Interviewer: Which surface of the target does the binder cover?

Designer: Mainly one face of a helix in RedD, from Stigmatella, where nonpolar side chains lie among charged and polar ones. Every structure and binding outcome here is predicted, and none is measured.

Interviewer: The target sequence, possibly one domain of the protein, is: MLKECNVLLVDSEDAELGATGTMLSGHFQLRLANSGETALGLLEKQSFDVLCTNLKLPRRNGLQLLRLASGFHPQIASVLIADNREYWECCAPQERQGTFSLLFKPFTPDELISTIWRAMAMVNLKRALANNSQSREKPRRLEQLPPTPSDLVTP

The starting minibinder is: QEFSIEELEKKLKNSGNKKKVRKHIVKAIKQLKALLKAYEKKGIPFMSEEEYEFFKEFYKELKELIKKDLEESGDDEDFEEVFKD

In silico complex, binder last:
């Protein structure tokens, strides 16, 4: 039961993808993708509990990837890894609101693992509140998770 | 603060499948427990003290919610691991 959580990790930088994957190894069932397109293909082929992606990706950035994935997989937990400056410069204030757990670089393995646990907890509470017979209910989960890094969670 | 104990309690009372609802809440409890232990061991860098205090209280409330629901319903599901520290 130690590895029952399925995590899809996305980063277009091979060295970072490998390093982050090593941090998660042994804690989760892990799949790696080096592009948003590869990640979407994997999401079509199997179930994941968590999508963890770097913000900086070619063509479709990590926030766009998380939004698209959540539309097709409403019960997926979302984690965004980002450089602090890039996050505040690249993302509109509306996009920074509560659809994901955020982790700023640099981080330790324990920080990453803990961020994934937080994201999974929030998704499980969402699953508890969802209608049982209609698990594919239109996702309103975007507004249900507090933004972790901005202003340290507004109340 | 999108999730309240009141909403979860109402769902437990009104759900046609209480065991499924409990299962999800119990999973969240386990994950919050792991999160809180990691924070207490490592310190503040991955969440604020304010966020920690929120999750600490919320974790406690979720445990009490499950305990109360099991006692009131008379169900004999085994969630003892949830209540261990």

How do they meet?

Designer: The binder's second helix lies along the target from Ser114 to Ala128, flanked by its first and third helices. Each trial makes swaps in the parent sequence, the best binder so far, and is compared with it.

Interviewer: What does Leu8→Phe + Ile44→Ser do?

Designer: Predicted affinity increases, and both swaps are kept. In the first helix, Leu8 touches target Leu129, while the larger Phe also reaches Leu125 and Ala128. Loop position 44 makes no steady contact either way. Better nonpolar coverage is a plausible cause, though neither swap is tested alone.

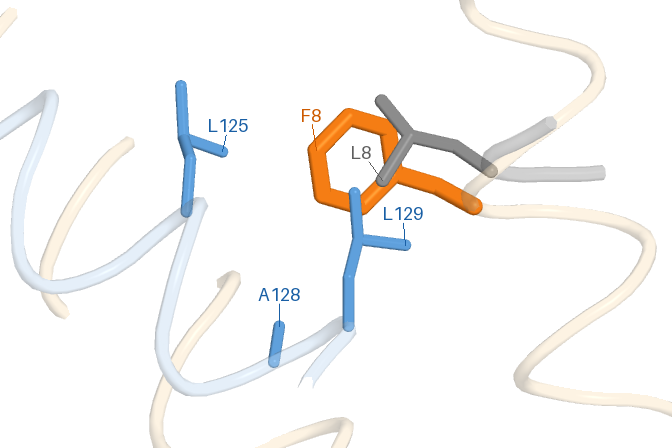
Leu8→Phe beside target Leu125, Ala128 and Leu129, with the old side chain gray, the new one orange and target residues blue. Here and below, any dashes link polar atoms that lie close in one sampled model; only those that persist from model to model count as bonds in the text.

Interviewer: And Phe3→Leu + Lys11→Ala?

Designer: That scores below the parent sequence, in a different pose. Phe3, in the opening loop, loses its seat on target Met122, Leu125, Lys126 and Leu129. Ala11 cannot make the hydrogen bonds that Lys11 offers the target backbone at Leu129 and Ala130. Either loss could matter.

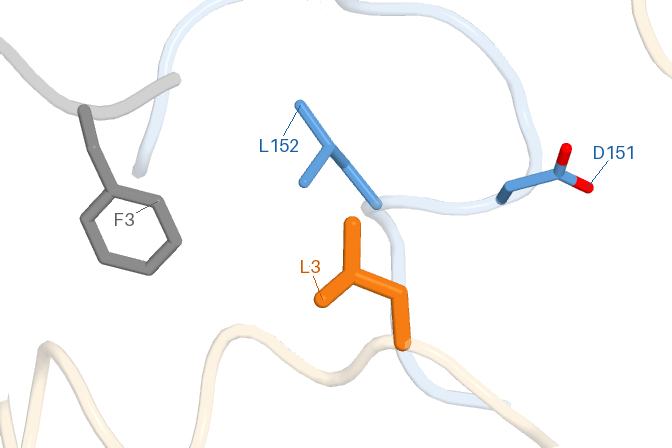
Phe3→Leu near target Asp151 and Leu152, with the old binder laid onto the new pose.

Interviewer: What about Gln1→Ser?

Designer: Predicted affinity is essentially unchanged, so Gln stays. This terminal residue only grazes target Arg118, and Ser makes no lasting contact.

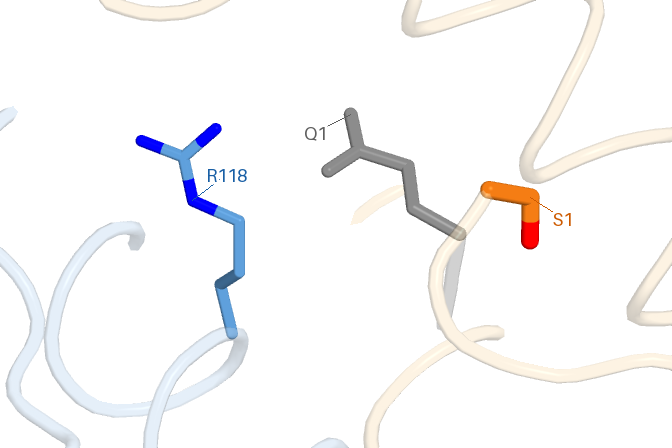
Gln1→Ser near target Arg118.

Interviewer: How does Ala28→Ile fare?

Designer: It is computed to be highly unfavorable, leaving no reliable binding pose. Ala28, in the second helix, sits against target Ala121 and Leu125, where a branched side chain probably lacks room.

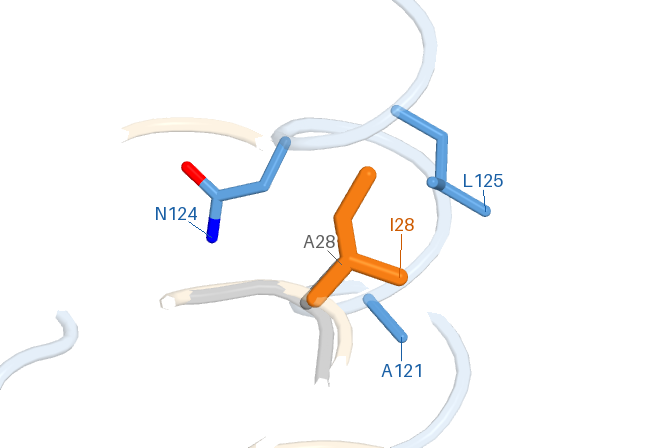
Ala28→Ile by target Ala121, Asn124 and Leu125, overlaid on the parent's pose.

Interviewer: And Ala28→Gly?

Designer: Predicted affinity decreases sharply. Gly only brushes those target residues, the pose shifts, and binder Phe55 leaves target Arg118. Alanine's methyl group seems to fill a snug space, and it also supports a helix better than glycine does.

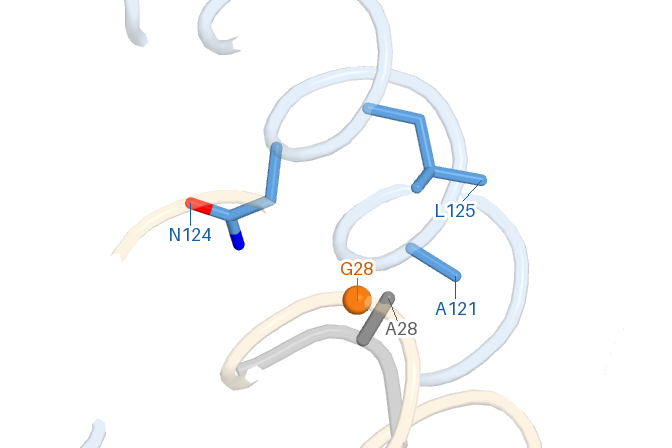
Ala28→Gly by target Ala121, Asn124 and Leu125.

Interviewer: What happens with Val21→Trp + Glu51→Trp?

Designer: The pair scores far below the parent, with no dependable pose. Val21, in the second helix, only skims target Ala128, while Glu51, in the third, forms a salt bridge with target Arg118. Added bulk or the lost charge could be responsible.

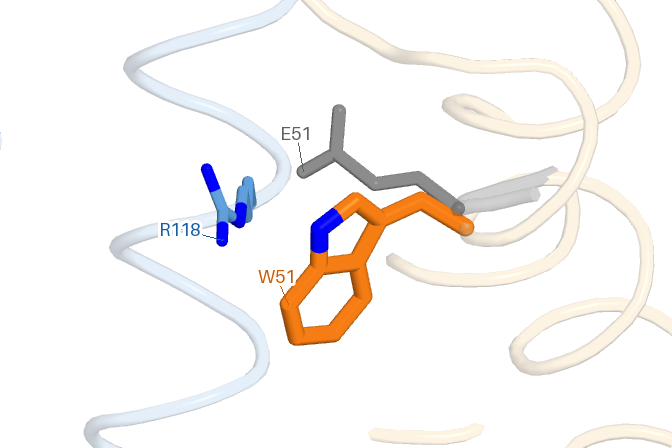
Glu51→Trp near target Arg118, overlaid on the parent's pose.

Interviewer: What about Phe3→Val?

Designer: Predicted affinity is much lower, and the binder cannot be placed confidently. This single swap shows that position 3 matters. Valine is nonpolar too, but probably too short to span the target patch from Met122 to Leu129.

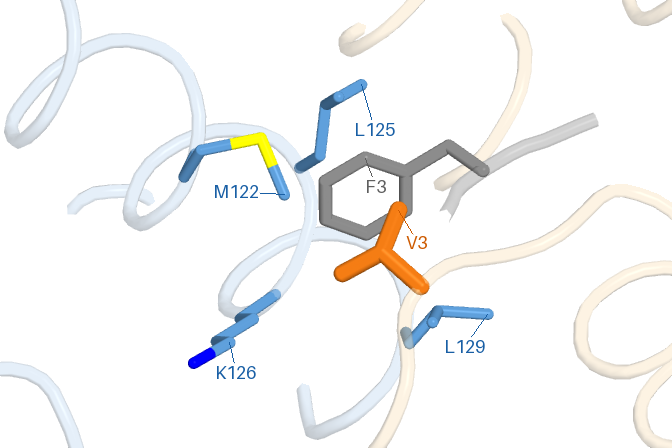
Phe3→Val by target Met122, Leu125, Lys126 and Leu129.

Interviewer: And Ala28→Gln + Leu35→Phe?

Designer: Together they are computed to be very unfavorable, with no trustworthy pose. Gln may crowd the snug site at 28. Further along that helix, Leu35 rests on target Ser114, Trp117 and Arg118, where a ring might also fit poorly.

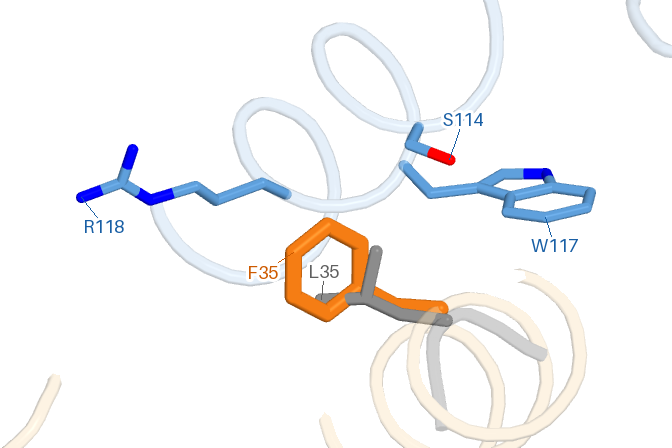
Leu35→Phe by target Ser114, Trp117 and Arg118, overlaid on the parent's pose.

Interviewer: How about Ala28→Val + Phe58→Tyr?

Designer: Predicted affinity decreases steeply, and no clear pose emerges. Phe58, in the third helix, only lightly touches target Leu125. Crowding at 28 would fit the Ile result, but the added hydroxyl at 58 may contribute.

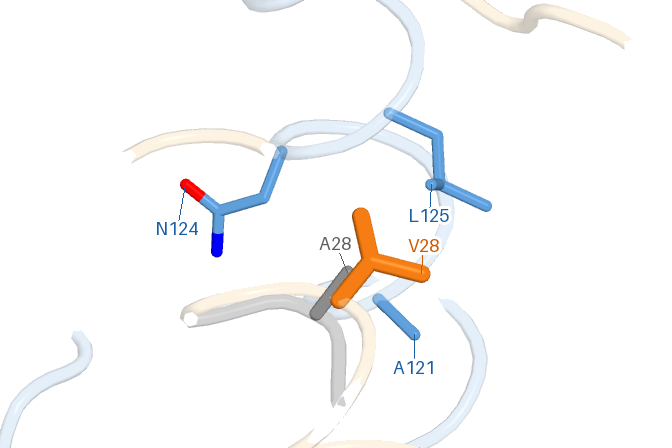
Ala28→Val by target Ala121, Asn124 and Leu125, overlaid on the parent's pose.

Interviewer: What does Leu35→Ser do?

Designer: It scores above the parent and is carried forward. Ser still touches target Ser114, Trp117 and Arg118, and adds hydrogen bonds to Ser114, so a small polar residue appears to suit this spot. Binder His24 and Ser44 gain hydrogen bonds to target Asn124 and Glu111, respectively, although the Glu51 salt bridge is lost.

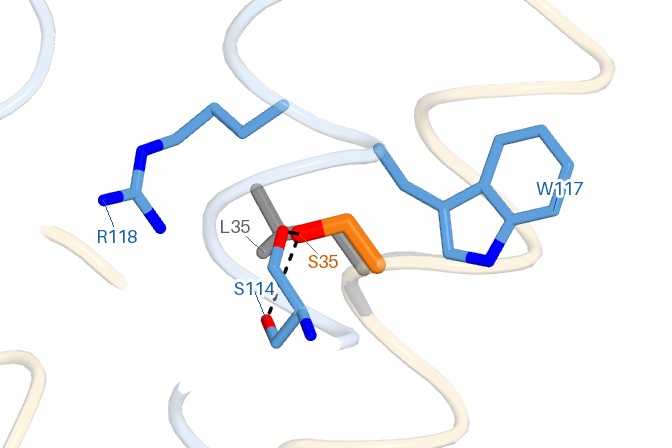
Leu35→Ser by target Ser114, Trp117 and Arg118, with the old binder laid onto the new pose.

Interviewer: And Glu51→Asp?

Designer: Predicted affinity is far lower, with no credible pose. Asp keeps the charge, and Glu51 has no steady target contact in this parent, so the contacts don't explain it.

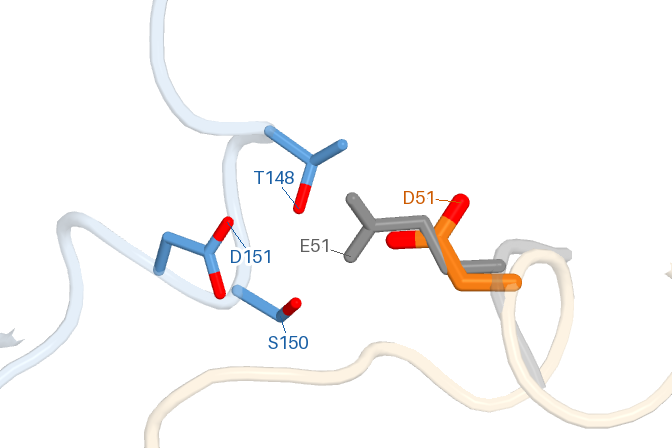
Glu51→Asp near target Thr148, Ser150 and Asp151, overlaid on the parent's pose.

Interviewer: What about Ser35→Gln + Glu51→Asn?

Designer: That scores far below the parent, and the pose becomes uncertain. The longer Gln may not reproduce serine's close hydrogen bonds with target Ser114, but position 51 is already known to be sensitive.

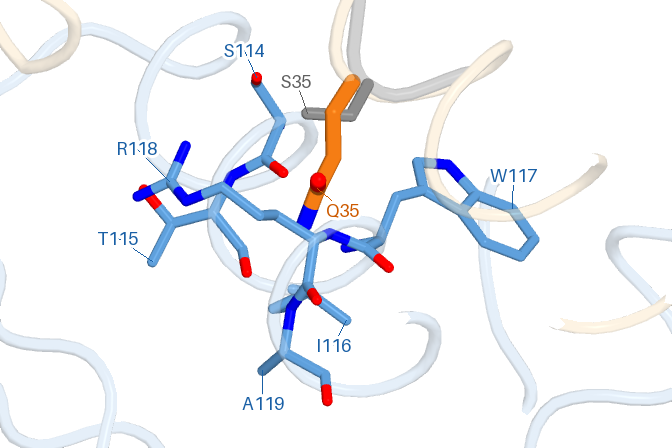
Ser35→Gln by target Ser114, Trp117 and Arg118, overlaid on the parent's pose.

Interviewer: How does Phe3→Leu + Phe55→Met fare?

Designer: Predicted affinity decreases. Leu3 only grazes target Met122, Leu125 and Leu129, and Met55, in the third helix, hardly reaches target Arg118. Both flat rings seem to offer more packing surface than their replacements.

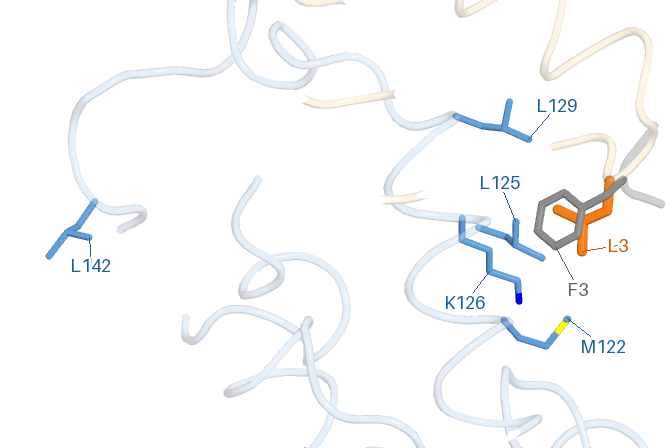
Phe3→Leu by target Met122, Leu125, Lys126 and Leu129.

Interviewer: And Phe3→Ile + Lys27→Gln?

Designer: The combination is computed to be unfavorable. Gln27, in the second helix, lies against target Asn124 just as Lys does, but Ile3 holds no steady contact. That suggests the missing ring is the main cost.

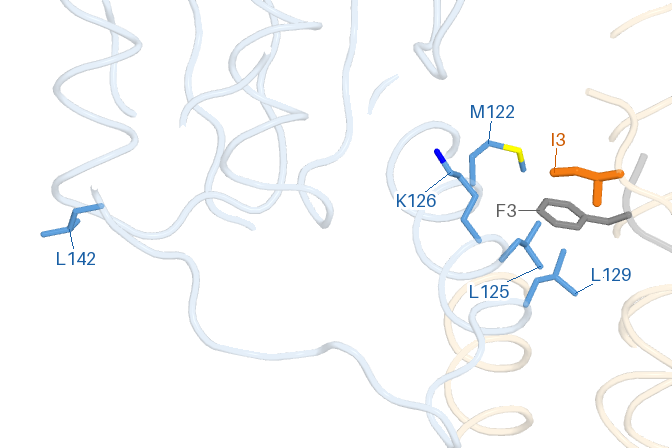
Phe3→Ile by target Met122, Leu125, Lys126 and Leu129.

Interviewer: What happens with Glu2→Leu + Phe46→Tyr?

Designer: They score about level with the parent and are not kept. Leu2 picks up a contact with target Gln144, while loop residue 46 trades target Glu111 and Ser114 for Leu103. New contacts need not add up to a gain.

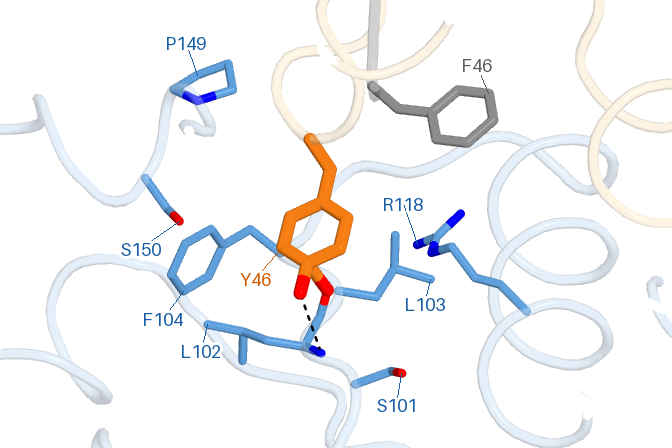
Phe46→Tyr near target Leu103, Phe104 and Arg118.

Interviewer: What about Pro45→Gly + Met47→Lys?

Designer: Predicted affinity is higher, and this becomes the parent sequence. Pro45 has no steady contact, whereas the Gly backbone hydrogen-bonds to target Ser114. Met47 rests on target Arg118, while Lys forms a salt bridge with Glu111 and hydrogen bonds to the backbone of Phe104 and Pro106.

The pose shifts, bringing binder Lys42 and Ser44 onto target Asp110 and restoring the Glu51 salt bridge, though Ser35 loses some hydrogen bonding. Loop flexibility and complementary charge may both help, and the trial cannot separate them.

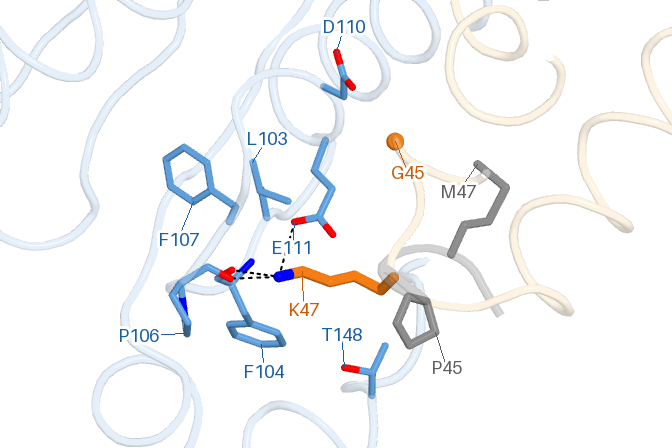
Met47→Lys and Pro45→Gly near target Phe104, Pro106, Asp110 and Glu111.

Interviewer: And Ala38→His + Glu51→Met?

Designer: Predicted affinity is lower. His38, late in the second helix, adds a hydrogen bond to target Asp110, which Ala only touches. But neutral Met51 cannot form the salt bridge to target Arg118, and binder Ser35 and Gly45 lose backbone hydrogen bonds to target Ser114. Those losses may outweigh the gain.

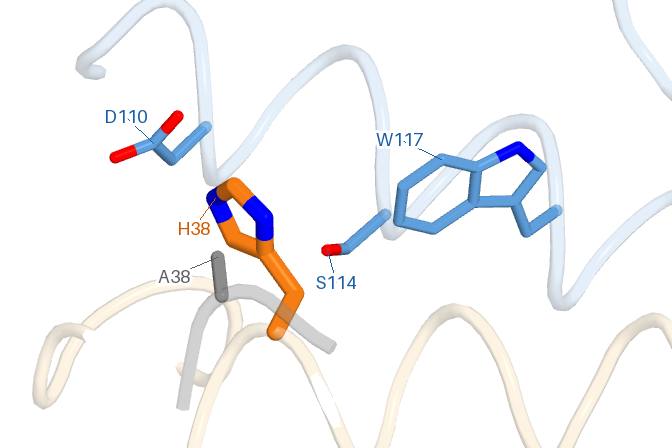
Ala38→His by target Asp110, Ser114 and Trp117.

Interviewer: What does Phe55→Trp do?

Designer: Predicted affinity stays about the same, so Phe remains. Trp keeps the packing against target Arg118 and also reaches Met122. Either aromatic ring appears to serve.

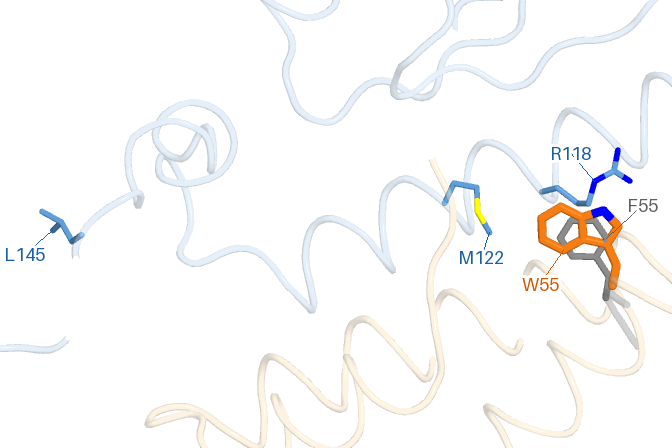
Phe55→Trp by target Arg118, Met122 and Leu145.

Interviewer: How about Glu7→Phe + Glu51→Lys?

Designer: They are computed to be strongly unfavorable. Position 7, in the first helix, touches target Leu129 either way. Lys51 loses the salt bridge and puts a positive charge near target Arg118, a likely cost. Charge alone cannot explain this position, though, given the Asp result.

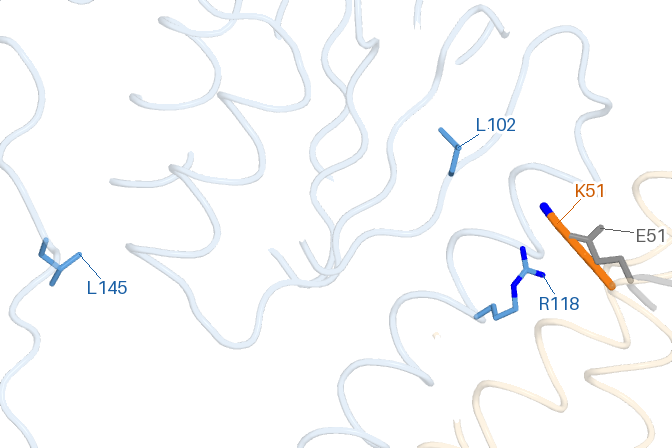
Glu51→Lys near target Leu102, Arg118 and Leu145.

Interviewer: Which design is best overall?

Designer: The one carrying Leu8→Phe + Leu35→Ser + Ile44→Ser + Pro45→Gly + Met47→Lys. It scores far above the starting binder, with a confidently predicted interface.

Its sequence is: QEFSIEEFEKKLKNSGNKKKVRKHIVKAIKQLKASLKAYEKKGSGFKSEEEYEFFKEFYKELKELIKKDLEESGDDEDFEEVFKD

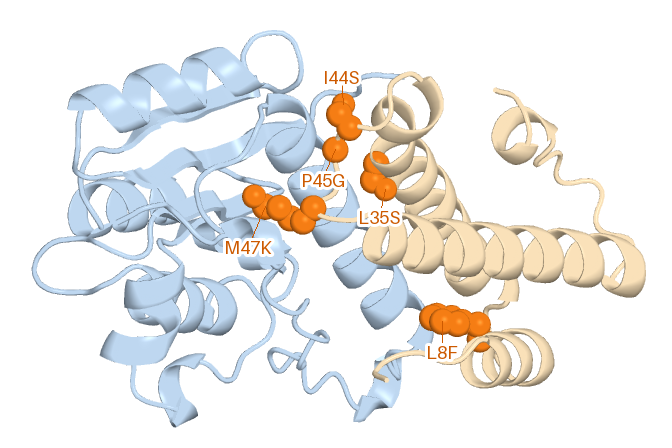
The final complex, with the target pale blue, the binder pale orange and side chains that differ from the start as orange spheres.

Interviewer: So what does this target want from a binder?

Designer: The predictions favor aromatic cover for the target patch around Leu125 and Leu129, from Phe3 and probably Phe8. In the second helix, they favor Ala28 against target Ala121 and Leu125, and a small, polar Ser35 beside target Ser114. Binder His24 and Gln31 hydrogen-bond to target Asn124, though neither is varied here.

Near target Asp110 and Glu111, the favored loop is polar and positively charged, with Lys42, Ser44, Gly45 and Lys47. Beside target Arg118, the predictions favor Glu51 and an aromatic ring at 55.

They argue against aliphatic replacements for Phe3, anything larger or smaller than Ala28, and changes to Glu51, even to Asp.